Scientist: A phenylalanine stands out among the charged side chains on the strands of our target, a DUF6990 domain-containing protein from Citrobacter.

The target sequence, possibly a single domain, is: MTTMRDVINSLTHLGWSLKRDEVGDLYGILQFRNRTLQIIPTIQKRSDHYRVFWMPSVSTISFNNARGFIKGDDDKGHVPLIRKKEQVHIVNDLAEVNTETVTQQLIEWANEQDTVKQIEFLSSLSTDSKGTMPVYHLAALALLGNIEKLEYYLASFHNGNRLGFVPYIKEDMLERAIQIAKENSQD

The starting 65-residue minibinder is: DEDIFDLSDEMDAVFDAFLDFIEDYGPYLSEEEIENKLSQMPGMDPRTAAEILRKYKRIRHRRLR

In silico complex, binder last:
């Protein structure tokens, strides 16, 4: 009988680094070329079948690093720059889960994603976005070397105008984004 | 096990619709806005919302980081 542990073990043999986050939930990372690919393997048992989700996302090493540095997070690991929207996979038995095929298909998908276009999109976001997008916006501006806009943000903060940024965006994050932007302004 | 959390079969469609919404809009929303969207879904009651929210919280740490 194939178990979730068997599925996890097969993923490890295929090169996935399976880890648990700080609250104990499982995720997997695969690094190739300048990209990282993440899955969150989720198996839902029903009376006569299983529902399987992978929750895939891809990023670049440079975006992971920029976002982590700006946030002040010691963990510069994967962030979901581009997510793969997926339908649930229904199987009658976990033995039907072909992790080699899933891995190959996800690598192909990840290679097809235009991360440059996504970074350009993130750089165009407004300053009043919520959720995770404000820090992604700063990371995108930083990687594009947009010193002028980031310095405008910092000056506005100094003048008491937060431009609608959510409270977790701090001046030190803007300063770190500017530091990265200066490194990238010659692109 | 922590990755095998069962909702009832009738809740699967609601969970899938919520997940679809999260994939499109979650990165742009606060936690409060996400929870409000769930509570406003058709046919939602507080117990069902709590179960779906618990499952979402298990994946959000990595999916919306």
């Amino acid at each position: 009988m194939t178990t979730m542990r068997d599925v996890i073990n097969s993923l490890t043999h295929l090169g996935w680094s399976l880890k648990r986050d700080e609250v104990g939930d499982l995720y997997g990372i695969l690094q190739f070329r300048n990209r990282t690919l993440q899955i969150i393997p989720t198996i839902q048992k029903r009376s006569d079948h299983y529902r399987v989700f992978w929750m895939p996302s891809v990023s670049t090493i440079s975006f992971n690093n920029a976002r982590g540095f700006i946030k002040g997070d010691d963990d510069k690991g994967h962030v979901p720059l581009i997510r793969k929207k997926e339908q649930v996979h229904i199987v009658n038995d976990l033995a039907e889960v072909n992790t080699e095929t899933v891995t190959q298909q996800l690598i192909e998908w990840a290679n097809e994603q235009d991360t440059v276009k996504q970074i350009e999109f993130l750089s165009s976001l407004s300053t009043d976005s919520k959720g995770t997008m404000p820090v992604y916006h700063l990371a995108a501006l930083a990687l594009l070397g947009n010193i002028e806009k980031l310095e405008y943000y910092l000056a506005s903060f100094h003048n008491g105008n937060r431009l609608g940024f959510v409270p977790y965006i701090k001046e030190d994050m803007l300063e770190r984004a500017i530091q990265i932007a200066k490194e990238n302004s010659q692109d | 096990d922590e990755d095998i959390f069962d909702l009832s079969d009738e809740m699967d469609a609601v969970f899938d619709a919520f997940l679809d919404f999260i994939e499109d809009y979650g990165p742009y929303l606060s936690e409060e806005e996400i929870e409000n969207k769930l509570s406003q879904m058709p046919g939602m009651d507080p117990r069902t919302a709590a179960e779906i929210l618990r499952k979402y919280k298990r994946i959000r740490h990595r999916r919306l980081r």

Colleague: Every structure and outcome here is computed from models of the complex, and none is measured.

Scientist: Is predicted binding lower or higher with histidine in place of the binder's Arg62 and tyrosine in place of its Arg63?

Colleague: Higher, so both mutations carry forward. In helix 3, His62 keeps the packing against target Tyr27 and Ile40 and adds a hydrogen bond to Asp21. Tyr63 still lies against target Ile40, Met55 and Arg83, but no longer puts a positive charge beside that arginine. Less repulsion may help, though neither mutation is isolated.

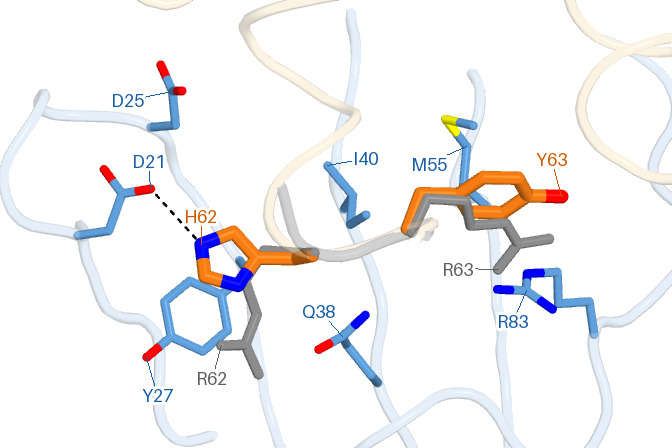
Histidine and tyrosine (orange) replace binder Arg62 and Arg63 (gray) near target Asp21, Tyr27, Ile40 and Arg83 (blue). Each close-up shows one of several predicted models, with close polar atoms joined by dashes; the text goes by what most predictions agree on, which may be fewer bonds.

Scientist: How does methionine in place of Asp9, with glutamate in place of Leu19, compare with the best design so far?

Colleague: It probably underperforms by a wide margin. No reliable binding arrangement emerges, so I can only infer why. In helix 1, Asp9 has a salt bridge to target Arg46 to lose, and Leu19 rests on target Phe53, a poor neighbour for a carboxylate.

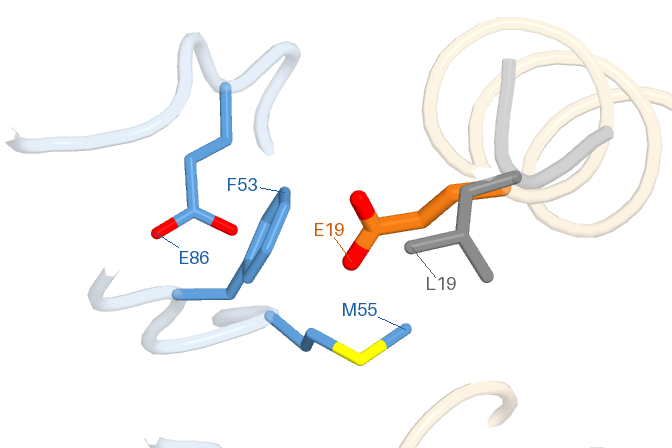
Glutamate replaces binder Leu19, overlaid on the earlier pose near target Phe53 and Met55.

Scientist: I only have budget for improvements. Does alanine in place of Asp3, with leucine in place of Ile59, qualify?

Colleague: It doesn't; predicted binding falls steeply. In the binder's opening loop, Ala3 gives up target Met4 and a salt bridge to Arg20. In helix 3, Leu59 keeps target Met55 but loses Ile40, perhaps because leucine branches farther from the backbone.

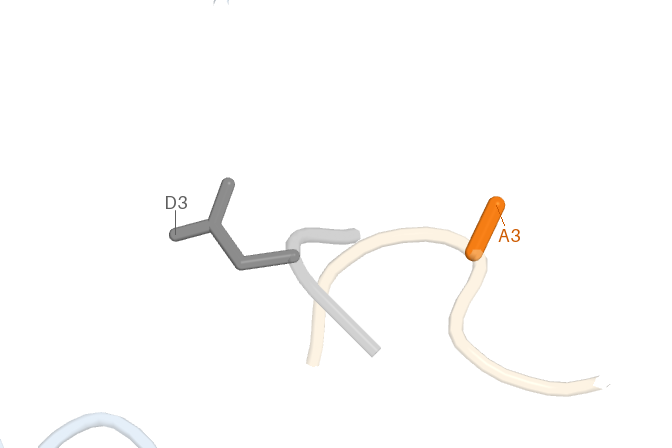
Alanine replaces binder Asp3, with the old binder overlaid on the new pose and no target residue close enough to draw.

Scientist: Does glutamate in place of Asp3, with methionine in place of Arg65, make the association less stable?

Colleague: Yes, much less stable in the prediction. Glu3 keeps the salt bridge to target Arg20. At the binder's far end, Met65 loses arginine's salt bridge to target Asp75, hydrogen bond to the His78 backbone and packing against Val79, making it the likelier cause.

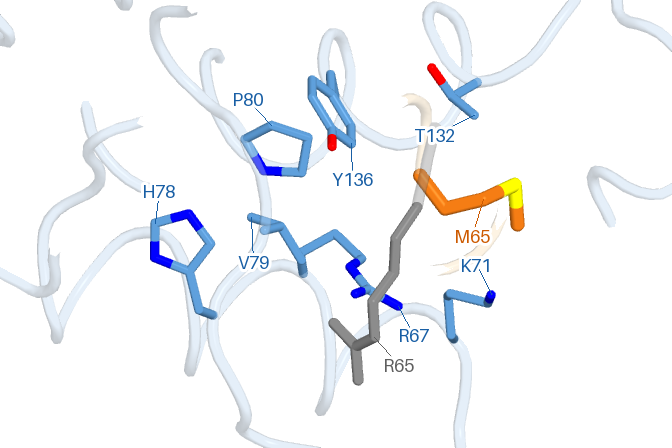
Methionine replaces binder Arg65 near target His78, Val79 and Tyr136.

Scientist: Is binding lost with methionine in place of Asp9 and glycine in place of Asp24?

Colleague: Yes, predicted binding declines sharply, and the binder cannot be placed with confidence. Both mutations remove helix 1 acids that pair with target bases, Arg46 and Lys85 respectively. Glycine may also loosen the helix.

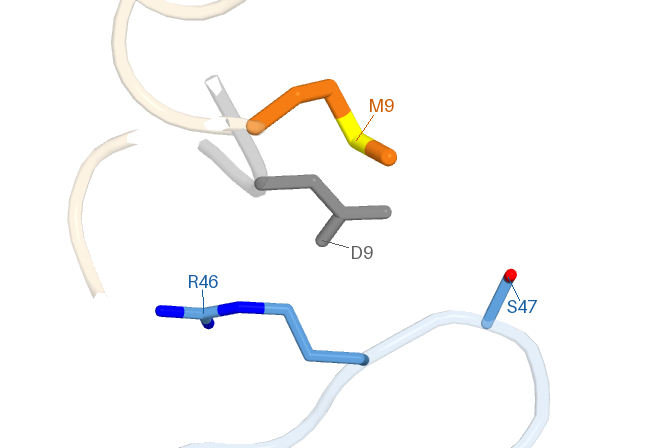
Methionine replaces binder Asp9, overlaid on the earlier pose near target Arg46 and Ser47.

Scientist: Assume glutamine in place of Phe15 and isoleucine in place of Leu19. Is binding predicted to drop?

Colleague: Yes, it's predicted to drop. Both original helix 1 residues cover target Phe53. Gln15 instead hydrogen-bonds to target Gln44, and Ile19 only grazes target Met55. The new polar contact apparently cannot make up for uncovering the ring.

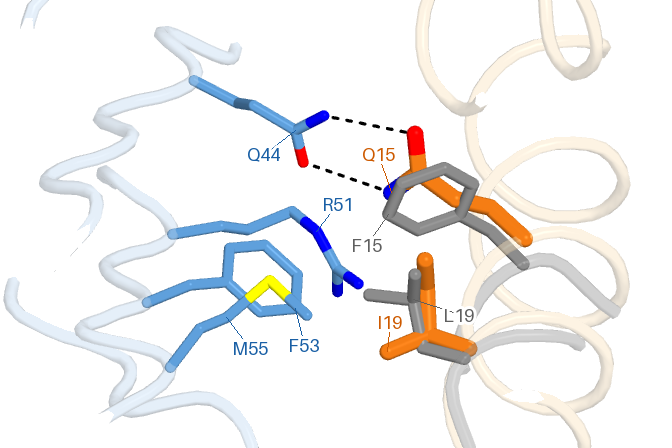
Glutamine and isoleucine replace binder Phe15 and Leu19 near target Gln44, Phe53 and Met55.

Scientist: Is binding lower or higher with arginine in place of Glu23 and tyrosine in place of Arg58?

Colleague: Neither; it's predicted to be essentially the same, so this step isn't kept. In helix 1, Arg23 lies along target Arg83 and Lys85, while in helix 3, Tyr58 stays against target Asp25. Salt bridges to that lysine and aspartate disappear, suggesting they are dispensable or offset by new packing.

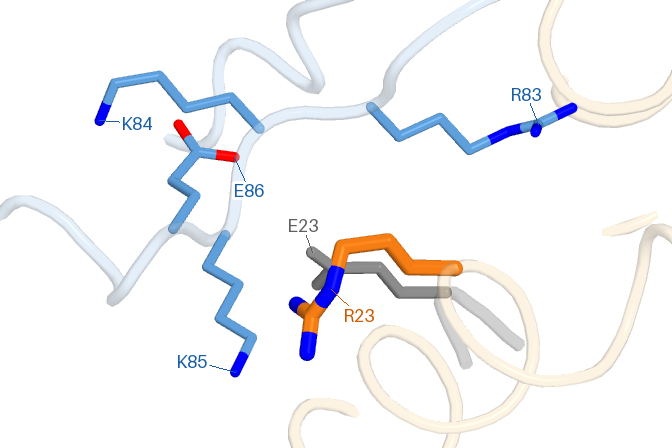
Arginine replaces binder Glu23 near target Arg83, Lys84 and Lys85.

Scientist: How does asparagine in place of Ser8, with valine in place of Ile59, fare against the best design so far?

Colleague: It probably does far worse. Binder loop position 8 only brushes target Arg46 either way, and Val59 still touches target Ile40 and Met55. The smaller valine may fill the space less well, but the contacts don't explain such a loss.

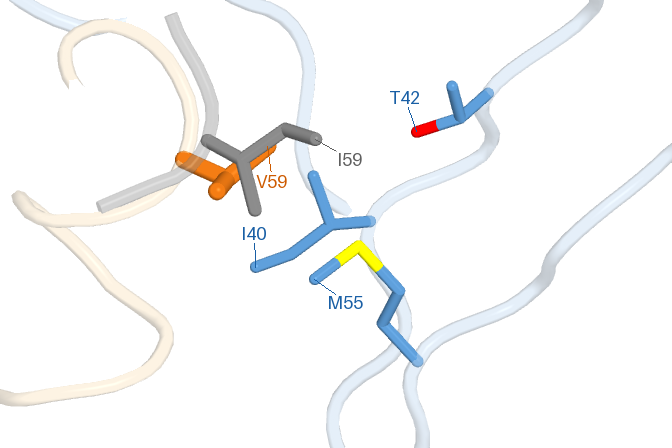
Valine replaces binder Ile59 near target Ile40, Thr42 and Met55.

Scientist: Does asparagine in place of Phe15, with aspartate in place of Leu29, earn a place in my budget?

Colleague: No; computed binding goes far down, with no trustworthy pose. Asparagine removes the ring that rests on target Gln44 and Phe53. Leu29, in a binder loop, only skims target Lys130 and Gly131, though a charge there could disturb the binder's own fold.

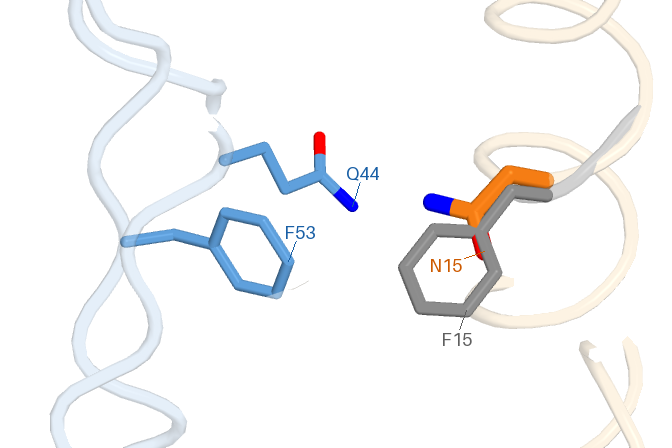
Asparagine replaces binder Phe15 near target Gln44 and Phe53.

Scientist: Does tyrosine in place of Phe5, with tryptophan in place of Tyr28, destabilize the complex?

Colleague: Yes, the modelled association becomes far less stable. In the opening loop, Tyr5 keeps its backbone bonds to target Ile43 and Lys45. In helix 1, Trp28 gains target Phe121 and Leu125 but loses a backbone bond to Lys130, while binder Pro27 stops packing against target Met133. The bulkier ring may unseat this end of the helix.

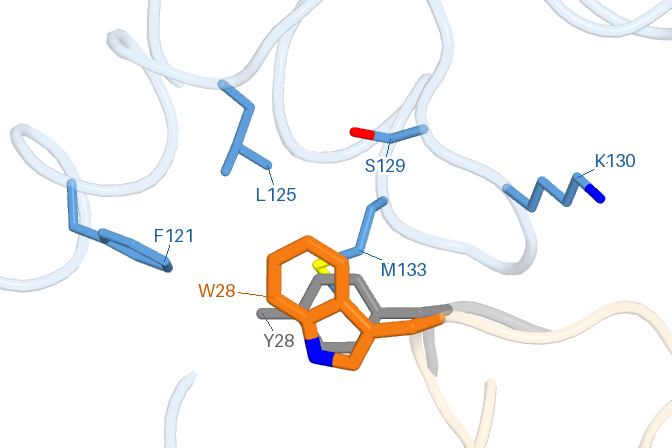
Tryptophan replaces binder Tyr28 near target Phe121, Leu125, Lys130 and Met133.

Scientist: Do we lose binding with glutamine in place of Asp12 and isoleucine in place of Phe15?

Colleague: Yes, a large decline is predicted, and the binder's placement becomes uncertain. Neutral glutamine cannot reproduce Asp12's salt bridges from helix 1 to target Arg46 and Arg51, and isoleucine offers target Phe53 no aromatic face. Either could be responsible.

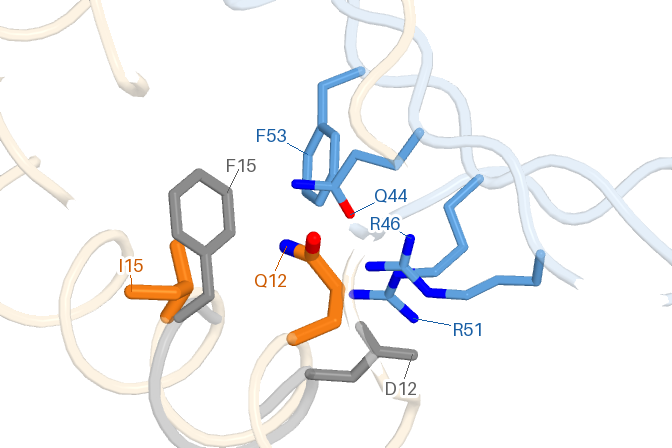
Glutamine and isoleucine replace binder Asp12 and Phe15, overlaid on the earlier pose near target Arg46, Arg51 and Phe53.

Scientist: Suppose we have glutamine in place of Asp24 and histidine in place of Arg65. Should binding drop?

Colleague: Yes, it's predicted to drop a long way. Binder Gln24 and Asp20 both lose their pairing with target Lys85. His65 makes a backbone hydrogen bond to target Arg67 but lets go of Asp75, His78, Val79 and Tyr136. Like methionine, it may lack the necessary reach and charge.

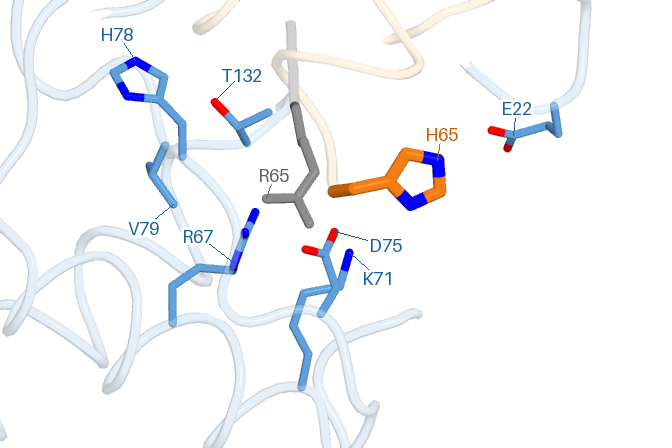
Histidine replaces binder Arg65 near target Arg67, Asp75 and His78.

Scientist: Is binding lower or higher with alanine in place of Asp3 and phenylalanine in place of Glu23?

Colleague: Higher in the prediction, and both mutations join the best design so far. Ala3 again has no lasting target contact. Phe23 trades glutamate's polar bonds to target Lys85 for packing along Arg83, Lys84 and Lys85, whose long hydrocarbon stems plausibly suit a ring. Alanine's presence here also points to Leu59 as the trouble in their earlier pairing.

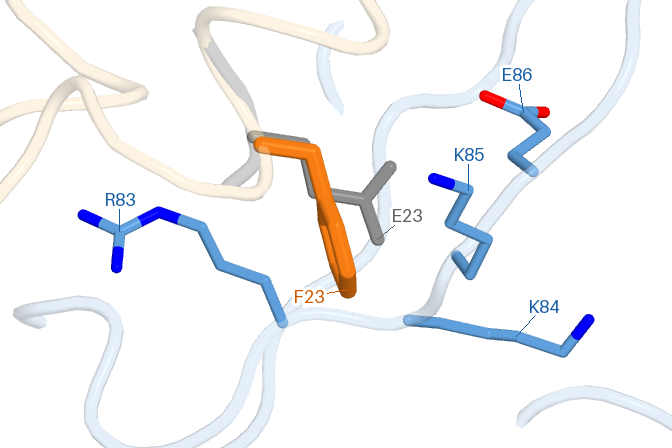
Phenylalanine replaces binder Glu23 near target Arg83, Lys84 and Lys85.

Scientist: Against that design, how do you rate tyrosine in place of Lys55 with arginine in place of His61?

Colleague: It probably matches it, and isn't kept. These helix 3 positions go from little contact to real engagement: Tyr55 meets target Thr42 and Phe53, and Arg61 forms a salt bridge with target Glu22. However, binder Pro27 and Tyr28 lose backbone bonds to target Met133 and Lys130, possibly cancelling the gains.

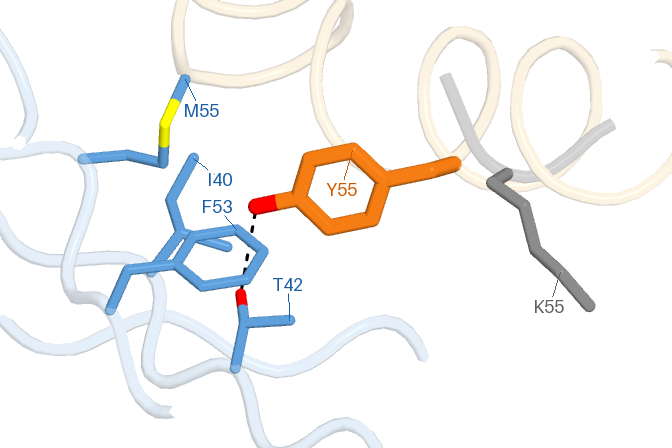
Tyrosine replaces binder Lys55 near target Thr42 and Phe53.

Scientist: Does glutamate in place of Asp9, with lysine in place of Arg58, qualify as an improvement?

Colleague: It doesn't; predicted binding is flat. Asp9 has no stable partner in the current design, whereas Glu9 reaches target Arg46 but also nears the negative Asp48. Lys58 touches target Asp25 without arginine's salt bridge, which again looks dispensable.

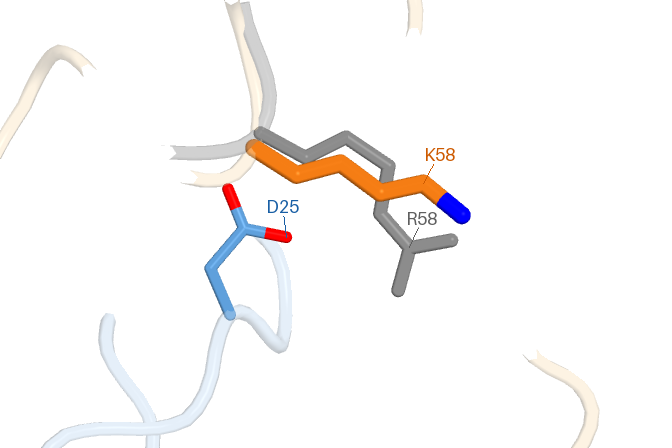
Lysine replaces binder Arg58 near target Asp25.

Scientist: Is the association less stable with alanine in place of Leu29 and phenylalanine in place of Arg65?

Colleague: Yes, it's expected to be much less stable. Binder position 29 hardly meets the target either way. Phe65 leans on target Thr132 but forfeits the bonds to Asp75 and His78, and binder Pro27 and Tyr28 lose backbone bonds too. Each replacement of Arg65 accompanies a large predicted loss, although always alongside another mutation.

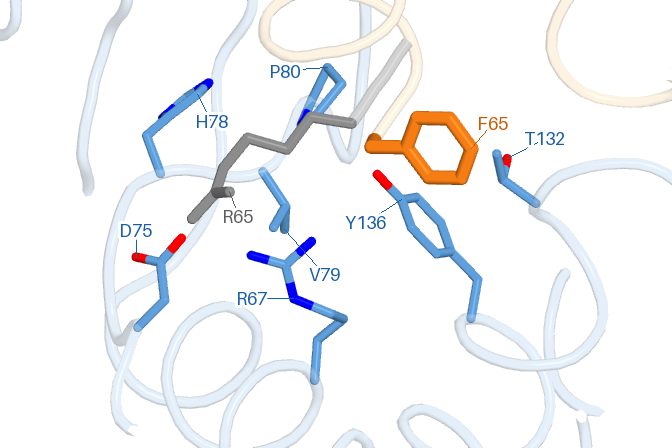
Phenylalanine replaces binder Arg65 near target Asp75, His78, Thr132 and Tyr136.

Scientist: Is binding lost with histidine in place of Phe23 and leucine in place of Ile59?

Colleague: Yes, predicted binding declines. His23 hydrogen-bonds to the target backbone at Arg83 and Lys85 but stops packing against Lys84. Leu59 shifts from target Ile40 to Met55, echoing its earlier loss of Ile40. Both mutations could contribute.

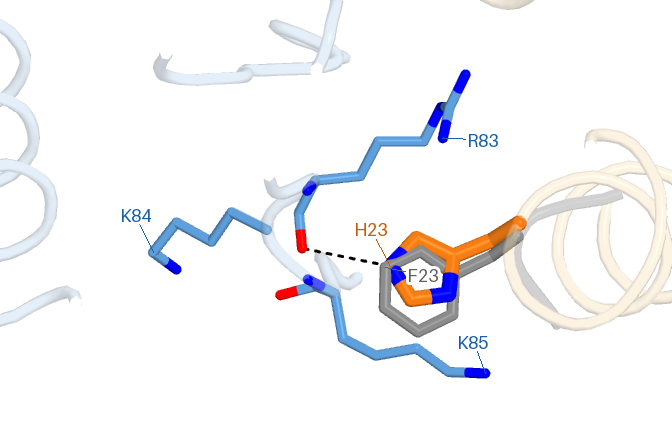
Histidine replaces binder Phe23 near target Arg83, Lys84 and Lys85.

Scientist: Which design comes out best overall?

Colleague: The one carrying Ala3, Phe23, His62 and Tyr63. It is predicted to bind far better than the starting design, with a confidently modelled interface.

Its sequence is: DEAIFDLSDEMDAVFDAFLDFIFDYGPYLSEEEIENKLSQMPGMDPRTAAEILRKYKRIRHHYLR

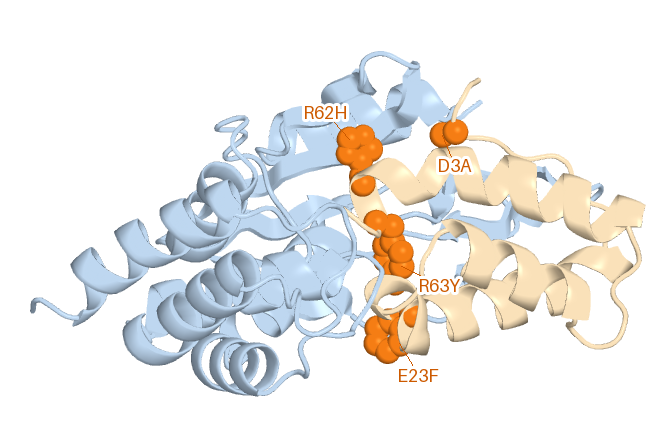
The final complex shows the target in pale blue and the binder in pale orange, with side chains changed from the start as orange spheres.

Scientist: So what does this target want from a binder?

Colleague: The mutations come in pairs, so individual roles are inferred. On helix 1, the predictions favor acidic Asp12 and Asp16 facing the target's Arg46 and Arg51 patch, aromatic Phe15 and nonpolar Leu19 over target Phe53, and a hydrophobic ring at 23 along target Arg83 to Lys85. Binder Pro27 and Tyr28 supply backbone bonds to the target loop from Lys130 to Met133.

On helix 3, they favor Ile59, His62 and Tyr63 around target Ile40, followed by a long, positive Arg65 reaching target Asp75. Binder positions 3, 55, 58 and 61 look more forgiving.

The predictions argue against polar residues at binder positions 15 and 19, neutralizing Asp12, enlarging Tyr28, replacing Arg65, and even conservative swaps at Ile59. They favor preserving this fit over simply adding contacts.